The target is the bacterial thiamine biosynthesis protein ThiS.

Target sequence: MKILLNGVEKSFDFDSITIKDLTTLISIDRETIVAELNGEIVASEEFGNVTIKDGDKLELIRFVGGG

Starting nanobody, numbered sequentially along the chain: EVQLLESGGGLVQAGDSLRLSCAASGRDFYLLSVGWFRQAPGKEREFVAAISGIGGRTYYADSVKGRFTISRDNAKNTVYLQMNSLKPEDTAIYYCAARVSIGPDTIRRVDGYDYWGQGTQVTVSS

Co-folded model of the target and the binder:
């Protein structure tokens, strides 16, 4: 699988992955981010239900504080 | 940190079968890709087979295709290498190795793996 992750091409040993498992793989605290997958916002509660596949564009946008 | 322990090696005759096991300790095993490499005396370590963490995608060296089968059991944190129709040329120390499943272009390469077991000897007599 090849994707654009924050504008950088990344390759993976598998054909698809959930956003949840991706955040575990790269050790990101998913409570501190929101995802934009192919232009669609995905809240962290939905990361386990949304699958990334070959050719996808994923932006992980970190937010700081402020509630 | 991942720790790997190979088992199942031994002395067998040509045509026999052996099953190697690679037990992993650590969390998130289902995200790791695991490869088997082997090193014969006086030779460099070479790729044998690998299986990805997610999706279970398999990879084989041409020399073992059709004879060796790699599989994984995520409940037991273990990867298996079933070696059928063994030949004297298969004699080597067999190492399992693990990587975080990033960069599929290097899954067949020794330098693509971050964690290594200590090896298990397989000897195939004629």
């Amino acid at each position: 699988m090849k994707i654009l992750l924050n504008g950088v091409e990344k390759s993976f040993d598998f054909d698809s992955i959930t956003i949840k498992d991706l955040t575990t793989l790269i050790s990101i605290d998913r409570e501190t981010i929101v995802a934009e997958l192919n232009g669609e916002i995905v809240a962290s509660e939905e990361f386990g239900n949304v699958t990334i596949k070959d050719g996808d564009k994923l932006e992980l946008i970190r937010f700081v504080g402020g509630g | 940190e991942v720790q790997l322990l190979e088992s199942g090696g031994g002395l067998v005759q040509a045509g026999d079968s052996l099953r190697l096991s690679c037990a992993a300790s650590g969390r998130d095993f289902y995200l790791l890709s695991v490869g088997w490499f082997r090193q014969a005396p006086g030779k460099e370590r070479e790729f044998v087979a690998a299986i990805s963490g997610i999706g279970g995608r398999t990879y084989y060296a041409d020399s073992v295709k059709g004879r060796f089968t790699i599989s994984r059991d995520n409940a037991k944190n273990t990867v298996y290498l079933q070696m059928n129709s063994l030949k004297p040329e298969d004699t080597a120390i067999y190492y399992c190795a693990a990587r975080v499943s990033i960069g599929p272009d290097t899954i067949r390469r020794v330098d693509g793996y971050d964690y290594w077991g200590q090896g298990t000897q397989v000897t195939v007599s004629s």

Nothing here is measured in the lab: every structure and every effect on binding is a computed prediction.

The binder with L31Y is predicted to be a far stronger hit than the starting design. In CDR1, Leu31 rests against the target's helical residues Asp21, Thr24 and Leu25. Tyr31 keeps those contacts and adds a hydrogen bond to Asp21, which probably explains the gain. Elsewhere, binder Ser52 gains contact with target Phe14, while binder Val100 eases away from Leu25. This candidate becomes the incumbent.

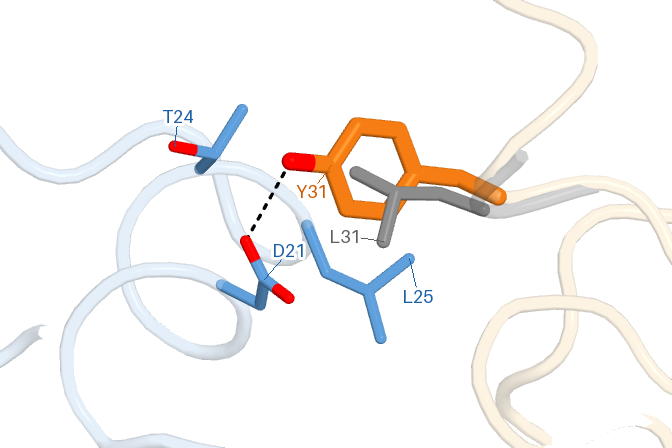
L31Y beside target Asp21, Thr24 and Leu25, with the old side chain gray, the new one orange and target residues blue. These views use one predicted model apiece and draw its polar contacts as dashes; the text counts only contacts that most of the models share.

Introduce S101R/G103D and what you get is a steep decline in predicted binding. In the incumbent's CDR3, Ser101 touches target Asp13 and Phe14, and the backbones of Ser101 and Gly103 hydrogen-bond to those of Asp13 and Ser11 respectively. The candidate has no reliable modelled placement. Larger, charged side chains may disrupt this close pairing, but neither replacement can be singled out.

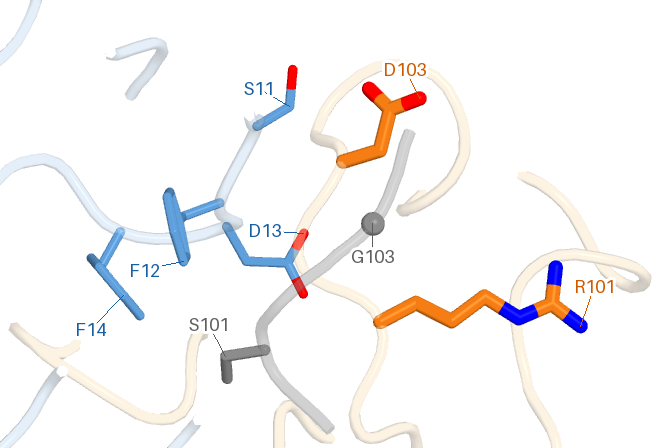
S101R/G103D laid onto the earlier pose, near target Ser11, Phe12, Asp13 and Phe14.

Under S52K, predicted binding to the target is much worse. Ser52 of CDR2 sits against target Asp13 and Phe14, and with lysine there the complex cannot be modelled with confidence. A positive charge might seem to suit Asp13, but the long side chain probably lacks room.

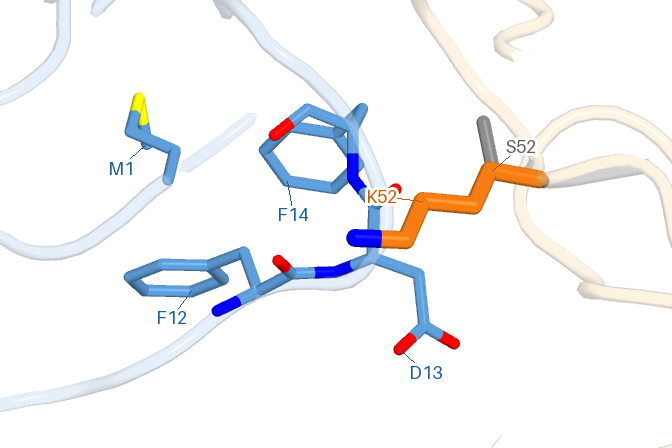
S52K laid onto the earlier pose, near target Met1, Phe12, Asp13 and Phe14.

Predicted affinity for the target after S101T: sharply reduced. Serine's backbone bond to target Asp13 and its fit against Phe14 give way to an uncertain binding mode. Threonine adds only a methyl group, which suggests that branching near the backbone is poorly tolerated here.

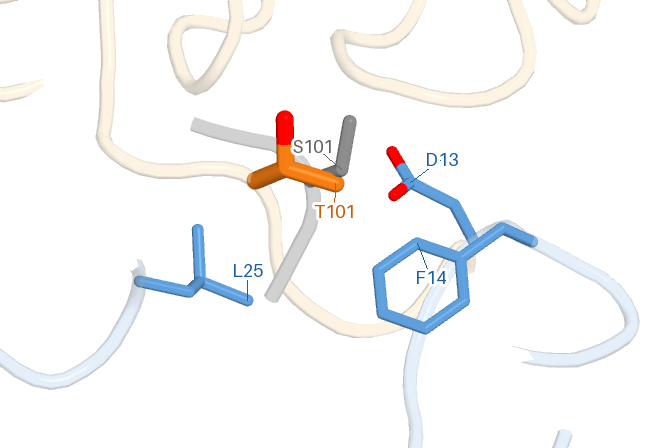
S101T with target Asp13, Phe14 and Leu25.

The R57K/R99P change seems to hurt predicted binding badly. Arg57 in CDR2 forms a salt bridge with target Asp15, and Arg99 in CDR3 forms one with Asp13. No dependable pose emerges for the candidate. Lysine keeps the charge with less reach, while proline removes it and constrains the backbone, so either could be responsible.

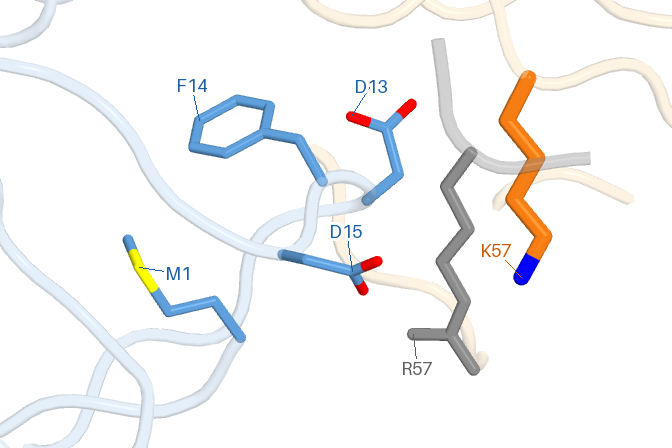
R57K with target Met1, Asp13, Phe14 and Asp15.

For binding to the target, Y30K is predicted to be detrimental. Tyr30 in CDR1 both hydrogen-bonds to target Asp21 and lies against it, whereas Lys30 offers only a salt bridge. The charge pair apparently does not make up for losing the ring's contact.

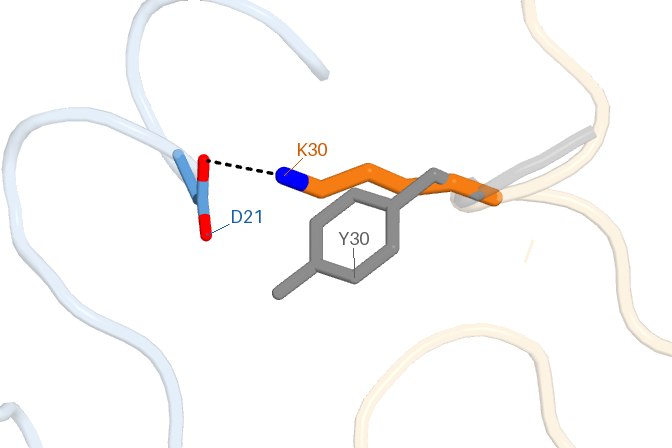
Y30K with target Asp21.

The binder with S52T is a weaker predicted hit than the incumbent. Thr52 still touches target Asp13 but loses serine's contact with Phe14. Binder Tyr59 also loses its hydrogen bond to the Asp13 backbone, although binder Ile102 gains contact with Leu25. Taken with the lysine result, this suggests that position 52 has little space to spare.

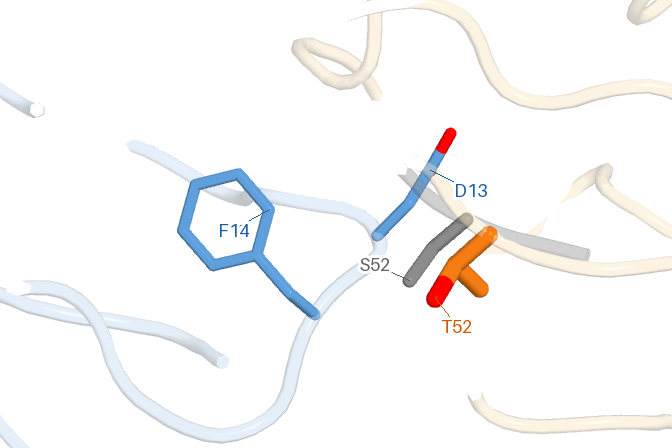
S52T with target Asp13 and Phe14.

Introduce Y31F/R57W and the model gives a large decline in binding. Phenylalanine lacks the hydroxyl that Tyr31 can offer target Asp21, and tryptophan cannot reproduce Arg57's salt bridge with Asp15. The candidate's position on the target is left unresolved, and the cost cannot be divided between the replacements.

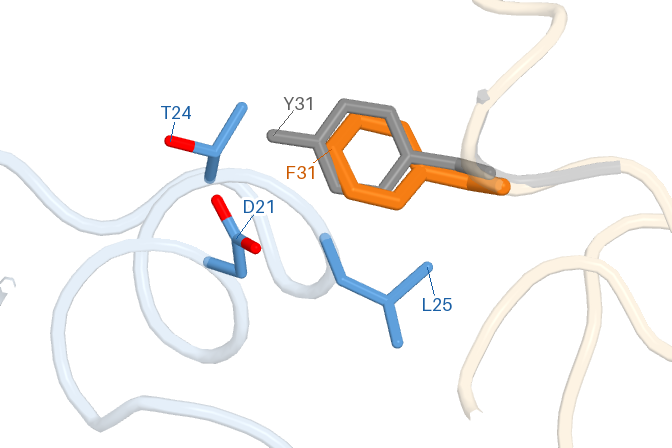
Y31F laid onto the earlier pose, near target Asp21, Thr24 and Leu25.

Under S101P/P104N, predicted binding is better. Pro101 keeps serine's backbone bond to target Asp13 and its contacts with Asp13 and Phe14, and also reaches Leu25. Pro104 has no consistent contact with the target, whereas Asn104 makes a backbone hydrogen bond to Ser11. A compact nonpolar ring at 101 and a freer backbone at 104 may both contribute, but they are not tested apart. Both carry forward in the new incumbent.

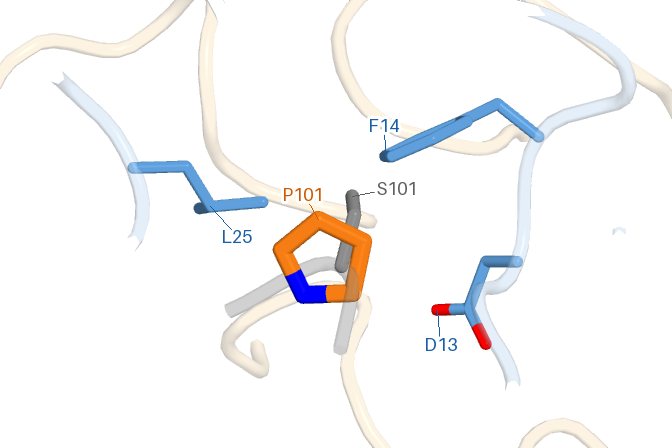
S101P with target Asp13, Phe14 and Leu25.

Computed affinity after Y31R: greatly reduced. Of tyrosine's partners on the target, Asp21, Thr24 and Leu25, arginine retains only Thr24, and it forms no salt bridge with Asp21. Binder Ser52 also loses touch with Phe14. This partly nonpolar patch seems to suit a ring better than a flexible, charged chain.

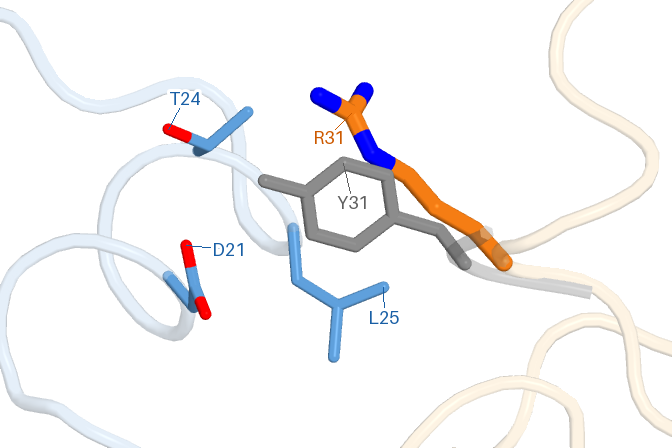
Y31R with target Asp21, Thr24 and Leu25.

The P101F change seems to hurt severely in the prediction. Pro101 nestles among target Asp13, Phe14 and Leu25, but with phenylalanine the model finds no convincing arrangement. The aromatic ring is probably too large to let the backbone pair with Asp13.

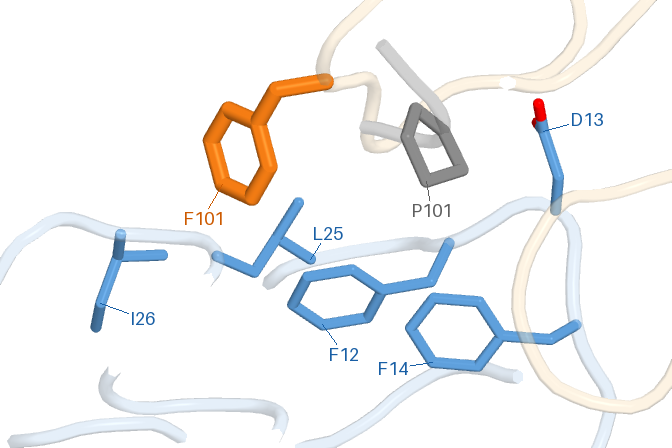
P101F laid onto the earlier pose, near target Phe12, Asp13, Phe14, Leu25 and Ile26.

For predicted binding, G103R is highly detrimental. Gly103 hydrogen-bonds through its backbone to target Ser11. Arg103 only grazes that residue, and neighbouring Asn104 loses its own bond to Ser11. Having no side chain likely lets glycine approach the target's strand this closely.

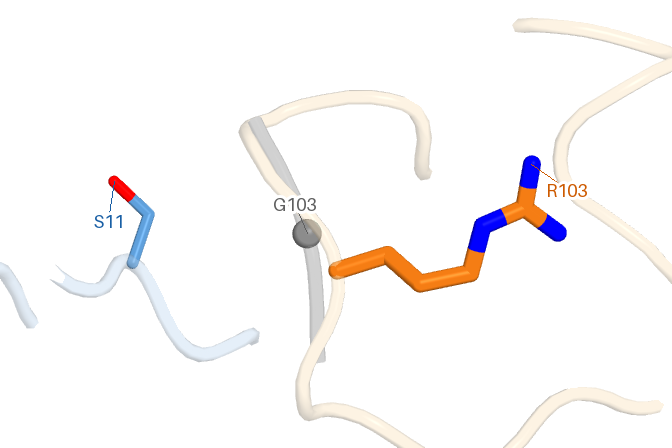
G103R with target Ser11.

The binder with P101I is expected to be a far weaker hit than the incumbent. Proline's snug fit against target Asp13, Phe14 and Leu25 is replaced by a pose too uncertain to interpret. Isoleucine, like threonine, branches next to the backbone, so shape appears to matter more here than nonpolar character.

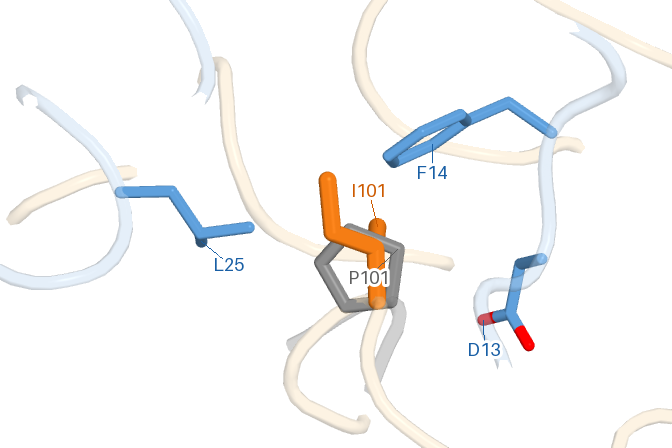
P101I with target Asp13, Phe14 and Leu25.

Introduce V100R and what you get is an improvement in predicted binding. Val100 in CDR3 only brushes target Asp13 and Leu25. Arg100 hydrogen-bonds to the backbone of Leu25, plausibly because its long side chain can bring a donor to a carbonyl on the helix. This candidate takes over as the incumbent.

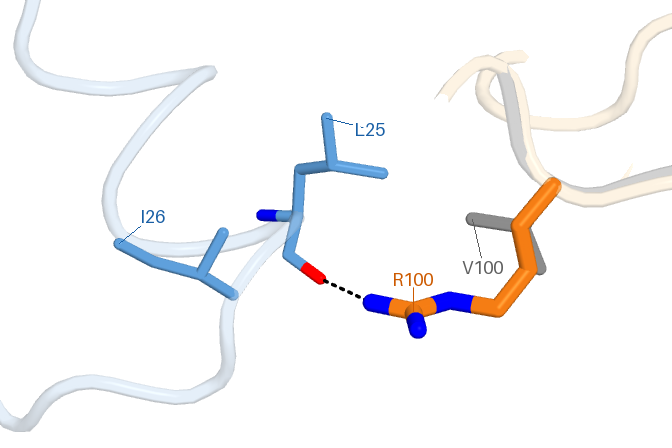
V100R with target Leu25 and Ile26.

Under I102Y, modelled binding is worse. Tyr102 touches target Phe12 and Leu25 just as Ile102 does, but its neighbours in CDR3 give up contacts. Arg100 loses its bond to the Leu25 backbone, and Asn104 no longer lies against Phe12 and Asp13. The larger ring may nudge the loop out of place.

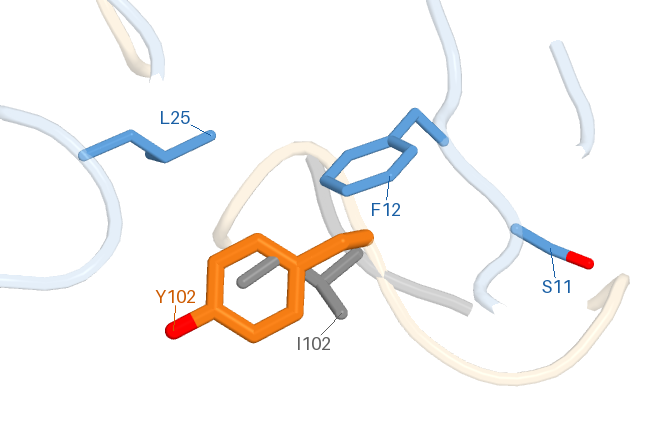
I102Y with target Ser11, Phe12 and Leu25.

Predicted affinity after P101W: much reduced. Trp101 spreads across target Phe12, Phe14, Leu25 and Ile26 but loses proline's backbone bond to Asp13. Binder Ile102 loses Phe12 and Leu25, and Arg100 loses its hydrogen bond. Tryptophan seems to gain its contacts by displacing the rest of the loop, and the incumbent stays.

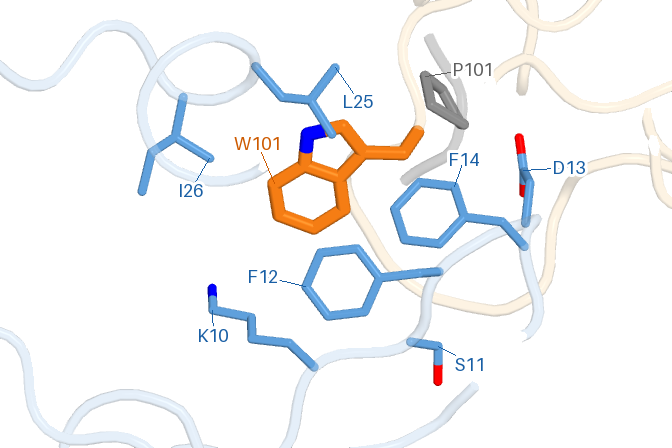
P101W with target Lys10, Ser11, Phe12, Asp13, Phe14, Leu25 and Ile26.

The best design overall carries L31Y/V100R/S101P/P104N. It is predicted to bind far better than the starting design, with moderate confidence in the modelled interface.

Final sequence: EVQLLESGGGLVQAGDSLRLSCAASGRDFYYLSVGWFRQAPGKEREFVAAISGIGGRTYYADSVKGRFTISRDNAKNTVYLQMNSLKPEDTAIYYCAARRPIGNDTIRRVDGYDYWGQGTQVTVSS

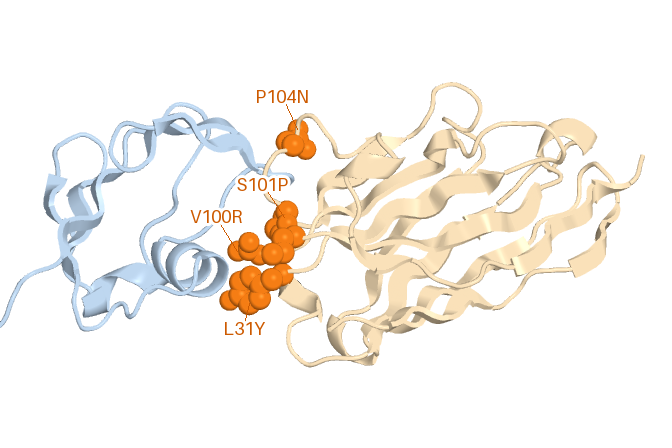
The final complex, with the target pale blue, the binder pale orange and side chains that differ from the start as orange spheres.

The predictions favor a binder whose CDR3 pairs backbone to backbone with target Ser11 and Asp13. That pairing is best served by compact proline at binder position 101 and glycine at 103, with asparagine at 104 alongside. Isoleucine at 102 covers target Phe12 and Leu25, and a small serine at 52 fits against Asp13 and Phe14, with binder Ile54 meeting Phe14 and Ile17.

On the target's helix, the favored residues are tyrosines at 30 and 31, hydrogen-bonding to Asp21, and arginine at 100, reaching the Leu25 backbone. The target's acidic loop is held by binder Arg57 at Asp15 and by Ser33, Tyr59 and Arg99 at Asp13, though none of these is tested alone. The predictions argue against bulky or branched side chains at 52 and 101, arginine at 103, tyrosine at 102, and trading either CDR1 tyrosine for a positive charge simply because an aspartate is nearby.